Our starting design is a nanobody of 120 residues, and its target is a bacterial LAGLIDADG homing endonuclease domain-containing protein, possibly just one domain of it. Every structure and binding effect here is a prediction, and nothing has been measured.

The target sequence: MLLRGYKFTVGMCLADSEKIRIVAKLTDDIGDVLPYLNATFRGCVYNHNEQVLTLKKDGRQITFRPKEIAITKLENENKARKILDWLKNLINKTYDNRENIKPKLDSWLILTPLSLSGSLPGEGL

The starting nanobody: EVQLVESGGGLVQAGGSLRLSCAASGFTVSEYMMTWYRQAPGKEREWVAAIPIKIPPIYADSVKGRFTISRDNSKNTVYLQMNSLKPEDTAVYYCNVDIFDDDDGGGEYWGQGTQVTVSS

Structure prediction before any mutation:
């Protein structure tokens, strides 16, 4: 198990005072998993140079860094915990499966020109 | 409601072929990585193949060259074409997806499975 836990702090969304945002500090470094997460979802943008993965889905943004996950536009803390617990399970599952994906992902990165945004190809721009 | 329904399993002679289907509802298969697993009696569930979003399909070494995963976005369905089947391919085959779910914060979903039996 790569990621064992997290603790988060709550702030207000700047654009919507009825929503919250959270910043979760992670117990473990997830930086090496981020390229694999980028391969699993359509709405991801990965900046390889900064090790930042951004997932945008249904008006919500989730930002992943090696030791941090930030989530915007949350209804409450219970929703934050559900999302973070799901992300923890996904991160750990993705880490466990990396040996199956790594050869293809590494080949893809080598053959793909360096992106200005750090995105992997596979989105049809 | 997210649902995955596998079909296409059956009894087949060694060397034969089968095509499994995973019909999805409640989400769009082109937006998520879809994975096939299998489980033989008394064994742990084994990863078989995946069709990711941004890279080509990937396969377990034991099935590489014999199995092909594909998706048909118009039918919201994922397929596993299994050729040159062997008795050791006998298992219940499951499709799987991990989805961002606004209602529950995300979920892991499995189909009911479809039995594949390869006789010698």
């Amino acid at each position: 198990m790569l990621l064992r836990g997290y603790k988060f702090t709550v702030g207000m969304c700047l654009a919507d005072s009825e929503k919250i945002r959270i910043v979760a500090k992670l117990t473990d470094d997830i930086g090496d998993v981020l390229p694999y997460l980028n391969a699993t979802f359509r709405g991801c943008v990965y900046n390889h140079n900064e090790q930042v993965l951004t997932l945008k889905k249904d008006g919500r943004q989730i930002t992943f860094r090696p030791k941090e996950i930030a989530i915007t536009k949350l209804e409450n803390e219970n929703k934050a915990r559900k999302i973070l617990d799901w992300l923890k399970n996904l991160i750990n599952k993705t880490y466990d499966n990396r040996e199956n994906i790594k050869p293809k992902l590494d080949s893809w990165l080598i053959l793909t020109p360096l992106s200005l945004s750090g995105s992997l190809p596979g989105e049809g721009l | 409601e997210v649902q995955l329904v596998e079909s296409g399993g059956g009894l087949v002679q060694a060397g034969g072929s089968l095509r499994l289907s995973c019909a999805a509802s409640g989400f769009t298969v082109s937006e998520y990585m879809m994975t096939w697993y299998r489980q033989a009696p008394g064994k742990e569930r084994e990863w078989v193949a995946a069709i990711p979003i941004k890279i080509p399909p990937i396969y377990a070494d034991s099935v590489k060259g014999r199995f092909t995963i594909s998706r048909d976005n118009s039918k919201n369905t994922v397929y596993l074409q299994m050729n040159s089947l062997k008795p050791e391919d006998t298992a219940v085959y499951y499709c799987n997806v991990d989805i961002f779910d606004d209602d529950d914060g995300g979920g892991e979903y499995w189909g009911q499975g479809t039995q594949v039996t390869v006789s010698s």

We number sequentially along each chain, without an antibody numbering scheme. The binder's CDR1 and CDR2 gather around target residues N38 to R42, with CDR2 also reaching I101 to W108. CDR3 lies against the target's I83, W86 and L90 and forms salt bridges to its R60 and K93. Each trial alters the reference, meaning the best design so far, and is compared with it.

## Trial 1: E31W

We begin in CDR1, where E31 rests against target R42. The swap E31W is predicted to boost binding and enters the reference. Tryptophan spreads over the target's F41, R42, G43, L55 and K57, and hydrogen-bonds to R42, backbone to backbone. Its broad ring probably covers surface that glutamate leaves exposed.

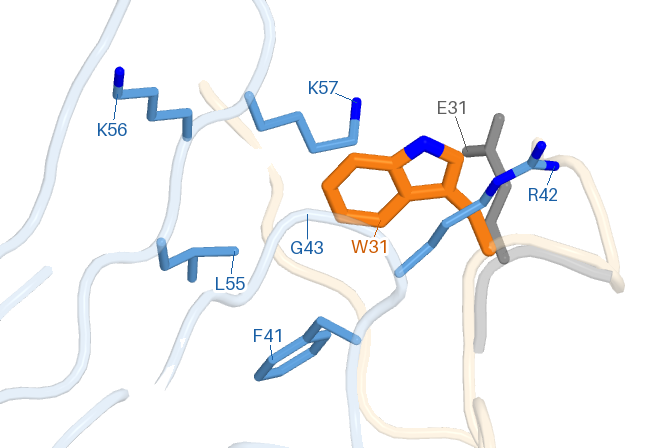
E31W beside target F41, R42, G43, L55 and K57, with the old side chain gray, the new one orange and target residues blue. Here and below, any dashes link polar atoms that lie close in one sampled model; the text goes by what most predictions agree on, which may be fewer bonds.

## Trial 2: D98S

In CDR3, D98 touches target L90 and forms a salt bridge with K93. D98S ranks far worse. Serine only grazes this helix, and losing the charge pair is the likely cost.

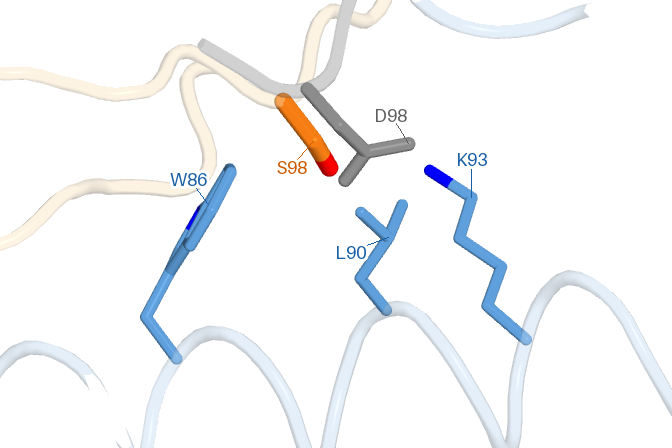
D98S with target W86, L90 and K93.

## Trial 3: G107Y

Binder G107 just brushes target W86. The calculation disfavors G107Y. Tyrosine makes no firmer contact, while binder W31 loses target F41 and G43. Perhaps the loop needs glycine's flexibility.

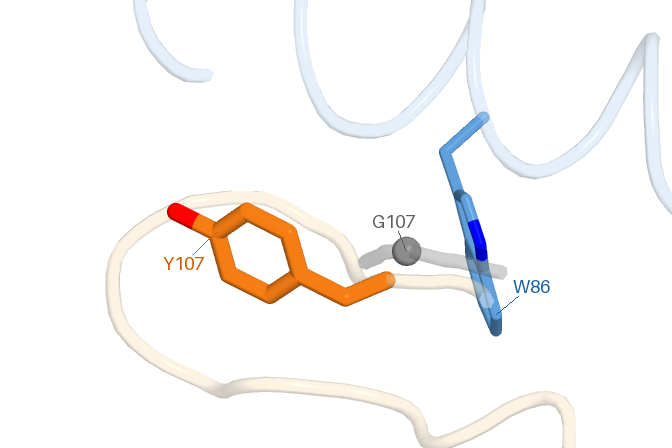
G107Y near target W86.

## Trial 4: I53A/I58K

Now to CDR2, where I53 contacts target A39, F41 and R42, and I58 contacts target I101 and K104. I53A/I58K is expected to enhance affinity, so both swaps join the reference. Alanine keeps the backbone hydrogen bond to A39, and neighboring binder K54 gains one too. The new K58 lies along target N100 and I101 and hydrogen-bonds to the K102 backbone. A closer fit and a new polar anchor could each help; we cannot separate them.

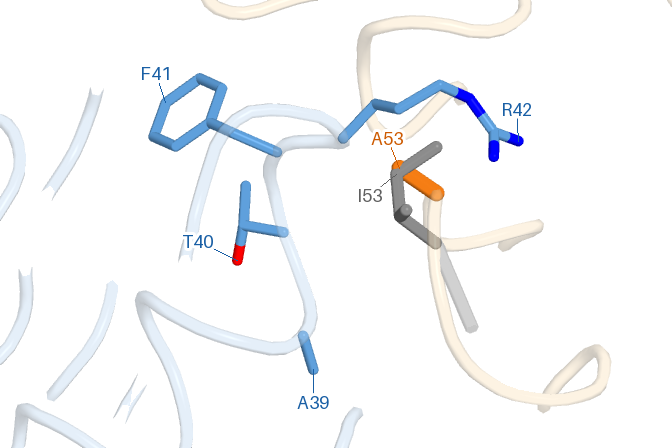
I53A with target A39, T40, F41 and R42.

## Trial 5: D104I

Binder D104 makes only glancing contact with target K82. D104I is predicted to diminish binding. Isoleucine finds no lasting partner, and binder D101 loses its salt bridge to target R60. An acidic loop may simply suit this basic patch better.

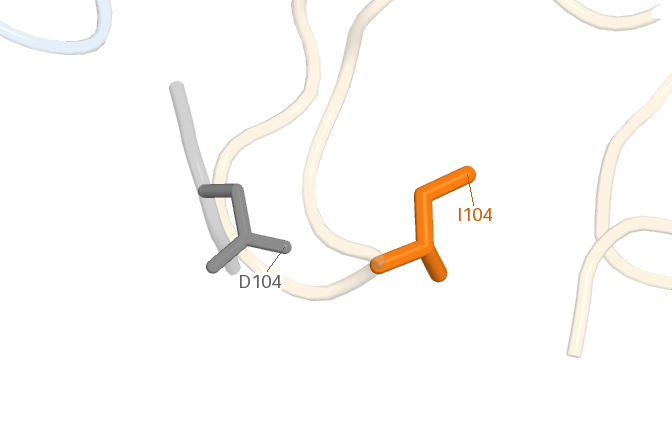
D104I, with the old binder laid onto the new pose and no target residue close enough to draw.

## Trial 6: Y32R

Binder Y32 leans on target F41. Y32R is strongly disfavored by the calculation, which cannot place the binder reliably. That leaves no contacts to interpret, though an added positive charge near target R42 and K57 could be unwelcome.

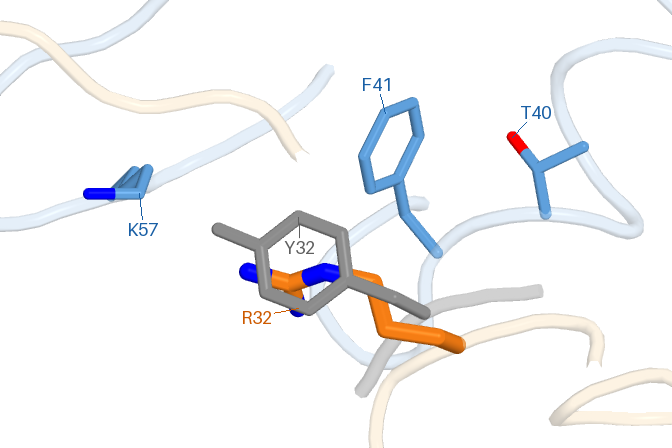
Y32R with target T40, F41 and K57.

## Trial 7: I55Y

Binder I55 sits against target A39 and P103. I55Y is predicted to be very damaging. Tyrosine hydrogen-bonds to target N38 and reaches W108 and I110, but binder K54 loses its backbone bond to A39 and its contact with F41. The large ring seems to gain its contacts at a neighbor's expense.

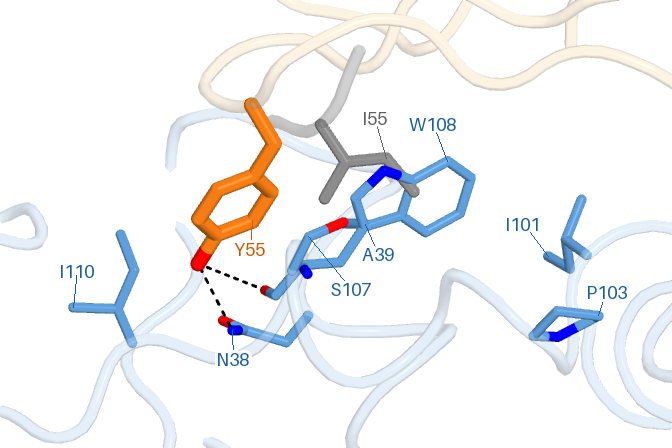
I55Y with target N38, A39, P103, W108 and I110.

## Trial 8: A53L/K58I

Binder A53 contacts target A39, F41 and R42, while K58 holds the target's N100 to K102. A53L/K58I ranks much worse. Leucine adds contact with target T40, isoleucine gives up the bond to K102, and binder W31 loses target F41, G43 and L55. Crowding or the missing bond could be responsible.

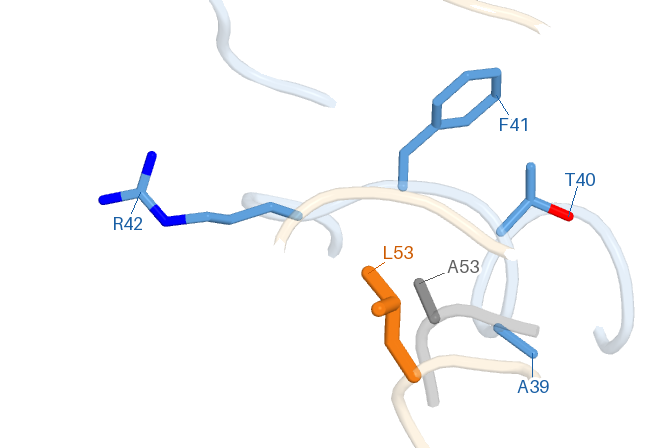
A53L with target A39, T40, F41 and R42.

## Trial 9: I55L

We return to binder I55, beside target A39 and P103. I55L is expected to reduce affinity. Leucine keeps only A39, and binder K54 again loses its backbone bond. Since these side chains are isomers, shape probably matters: isoleucine branches nearer the backbone.

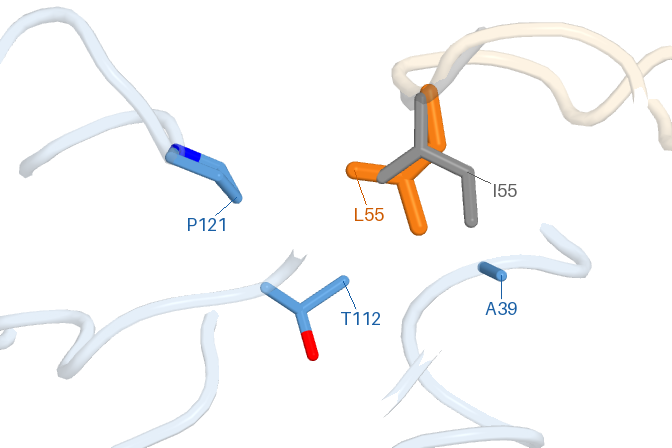
I55L with target A39, T112 and P121, the old binder laid onto the new pose.

## Trial 10: G106I

Binder G106 skims target W86. G106I ranks worse. Isoleucine does settle against target I83 and W86, but binder D98 and I99 lose their hold on W86. A stiffer loop may be trading away better contacts.

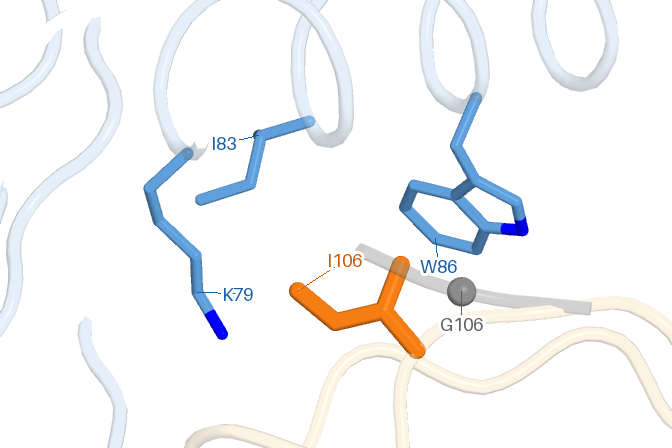
G106I with target K79, I83 and W86.

## Trial 11: D101Q/G105Y

Binder D101 forms salt bridges with target R60 and K79, and G105 lightly touches the target's K79, K82, I83 and W86. D101Q/G105Y is predicted to diminish binding sharply. Neither new residue holds a stable contact. The lost charge is a plausible cause, though the added ring may contribute.

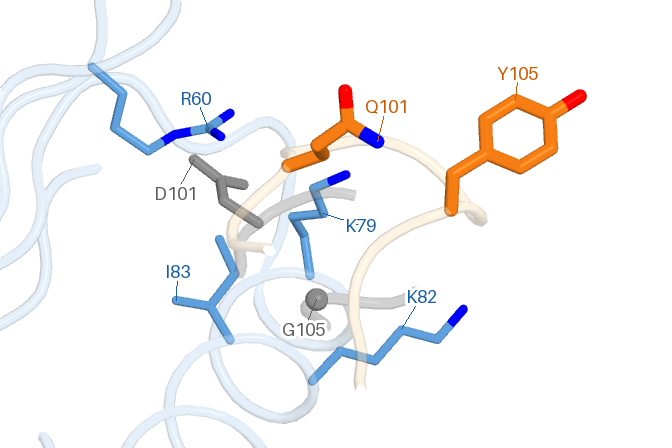
D101Q/G105Y with target R60, K79, K82 and I83.

## Trial 12: D101E/D104T

Again we take binder D101, paired with target R60 and K79, now alongside D104, near target K82. The calculation heavily disfavors D101E/D104T. Glutamate keeps the charge but not the salt bridges, and threonine only grazes target K79. Aspartate's shorter reach may matter, although the loop also loses the charge at 104.

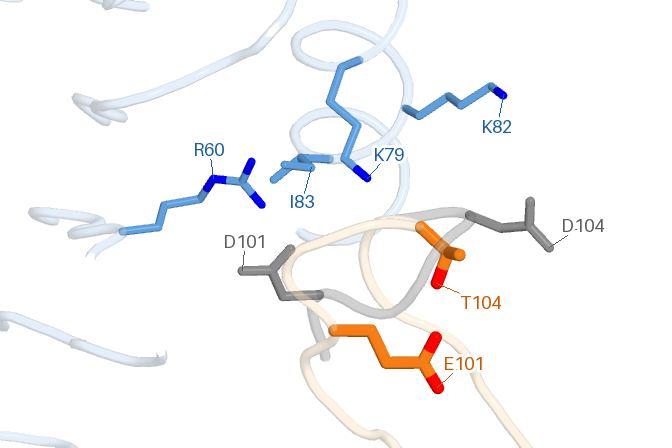
D101E/D104T with target R60, K79, K82 and I83.

## Trial 13: W31N/G105Y

Binder W31 covers the patch around target R42, and G105 hovers near target K82. W31N/G105Y is expected to reduce affinity greatly. Asparagine retains only R42, while tyrosine meets target K82 and W86, and binder D101 loses target R60. Either loop could account for the drop.

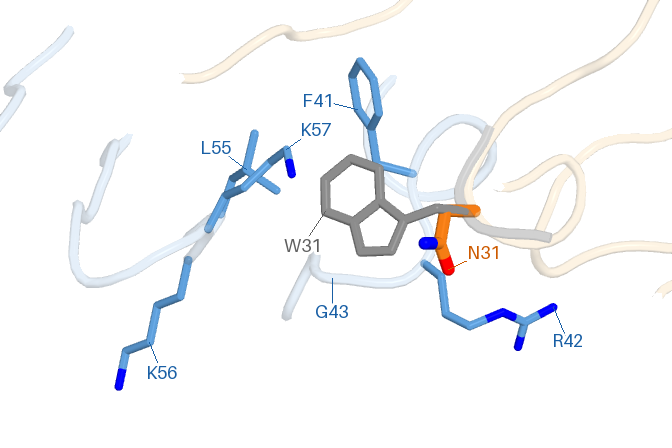
W31N with target F41, R42, G43, L55 and K57.

## Trial 14: G105Y

Here binder G105, loosely beside target K79 to W86, changes alone. G105Y ranks worse. Tyrosine lies against target K79 and K82, but binder D98 and I99 lose W86, suggesting a distorted loop. The penalty is milder than in either paired trial, so D101Q and W31N probably carry costs of their own.

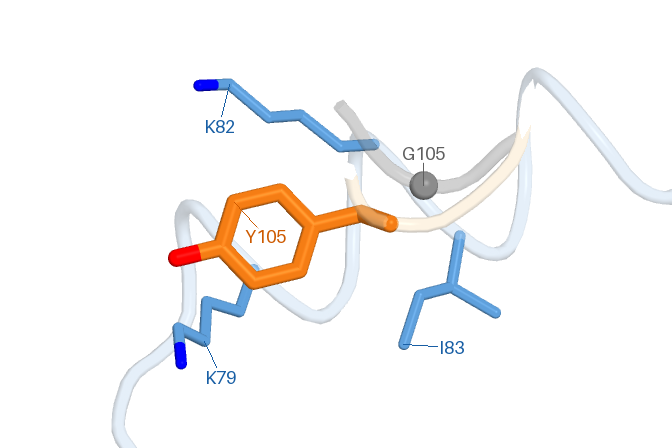
G105Y with target K79, K82 and I83.

## Trial 15: W31E/Y32D

Binder W31 and Y32 both contact target F41, with W31 extending to L55 and K57. W31E/Y32D is predicted to be damaging. Aspartate still touches F41, but glutamate keeps only the backbone bond to R42. Acids apparently cannot replace the aromatic surface, even among basic neighbors.

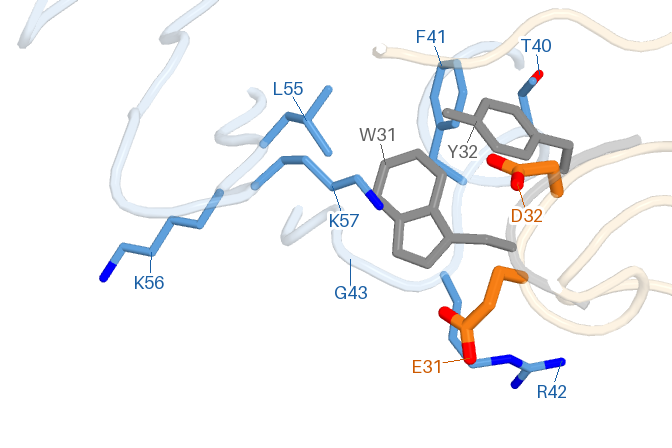
W31E/Y32D with target F41, R42, G43, L55 and K57.

## Trial 16: W31E/A53I

Binder W31 and A53 share target F41 and R42, and W31E/A53I restores both starting residues. The pair is disfavored by the calculation. Glutamate gains a salt bridge to target K57 but covers less surface. Isoleucine keeps alanine's contacts, while binder K54 loses its backbone bond to target A39. The new charge pair seems insufficient compensation.

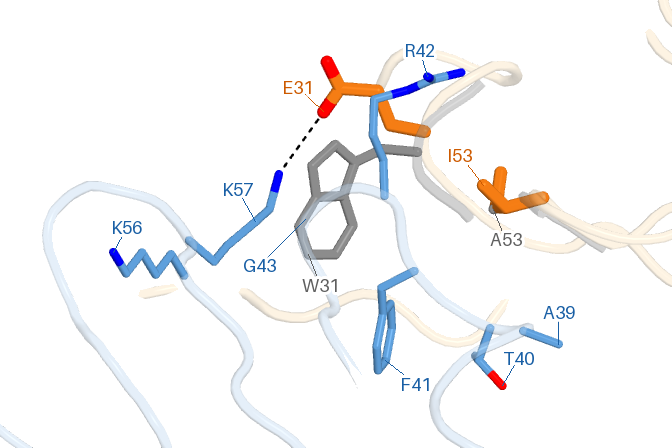
W31E/A53I with target A39, F41, R42, G43 and K57.

## Trial 17: I99M

Binder I99 hydrogen-bonds to target W86 through its backbone. I99M is predicted to diminish binding. The bond survives and nothing else visibly changes, so the contacts leave this result unexplained.

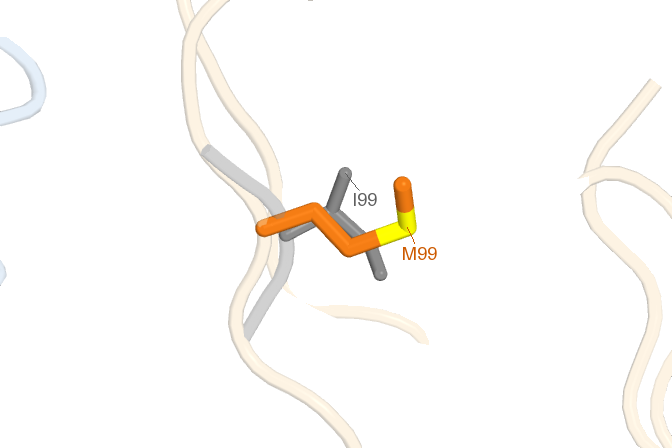
I99M, with no target residue close enough to draw.

## Trial 18: I55T

Once more we take binder I55, against target A39 and P103. I55T is predicted to be advantageous and joins the reference. Threonine keeps A39, contacts target K102 and K104, and hydrogen-bonds to the K102 backbone, while binder K58 gives up that bond. Threonine branches like isoleucine but is smaller and polar, which may explain why it outranks leucine and tyrosine.

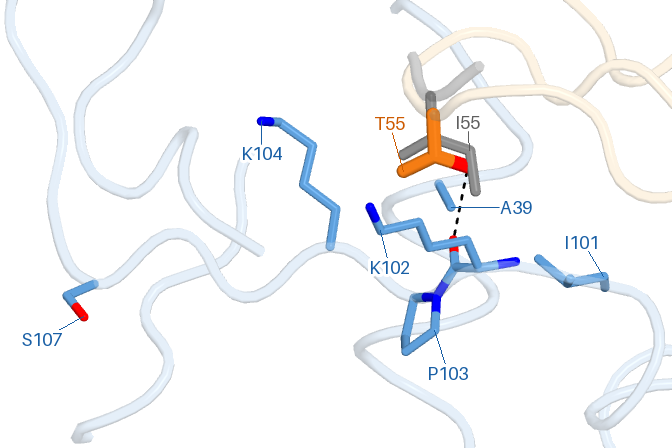
I55T with target A39, K102, P103 and K104.

## The design and its target

The best design overall carries E31W/I53A/I55T/I58K. It ranks far better than the start, and its interface is predicted with confidence.

Its sequence: EVQLVESGGGLVQAGGSLRLSCAASGFTVSWYMMTWYRQAPGKEREWVAAIPAKTPPKYADSVKGRFTISRDNSKNTVYLQMNSLKPEDTAVYYCNVDIFDDDDGGGEYWGQGTQVTVSS

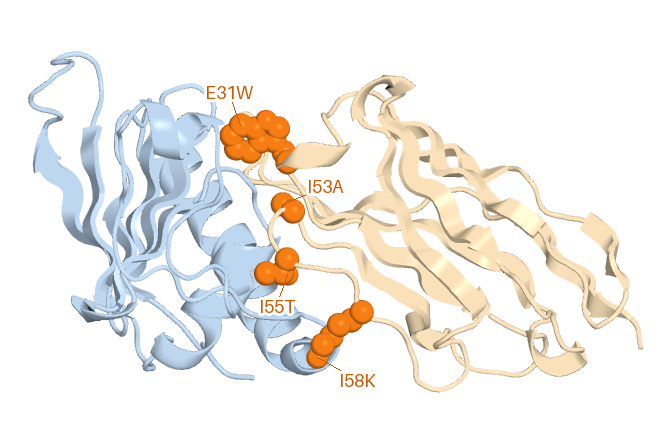
The whole final complex, with the target pale blue, the binder pale orange and side chains that differ from the start as orange spheres.

So what does this target want? Around its F41 and R42, the predictions favor aromatic residues at binder positions 31 and 32, with backbone hydrogen bonds from binder W31, M33, A53 and K54 holding the target's N38 to C44 stretch. In CDR2 they favor small, branched, polar threonine at 55, facing target K102, and the combination of alanine at 53 with lysine at 58.

In CDR3, they favor keeping the aspartates. Binder D98, along with E108, pairs with target K93, while D101 and D102 vary between models in supplying the salt bridge to target R60. Binder F100, never swapped, provides nonpolar contact with target K57 and I62.

The predictions argue against arginine at binder position 32, leucine or tyrosine at 55, methionine at 99, removing CDR3's negative charges, and bulky replacements for glycines 105 to 107. A new contact often comes with the loss of a neighbor's, so judge each swap across the whole interface.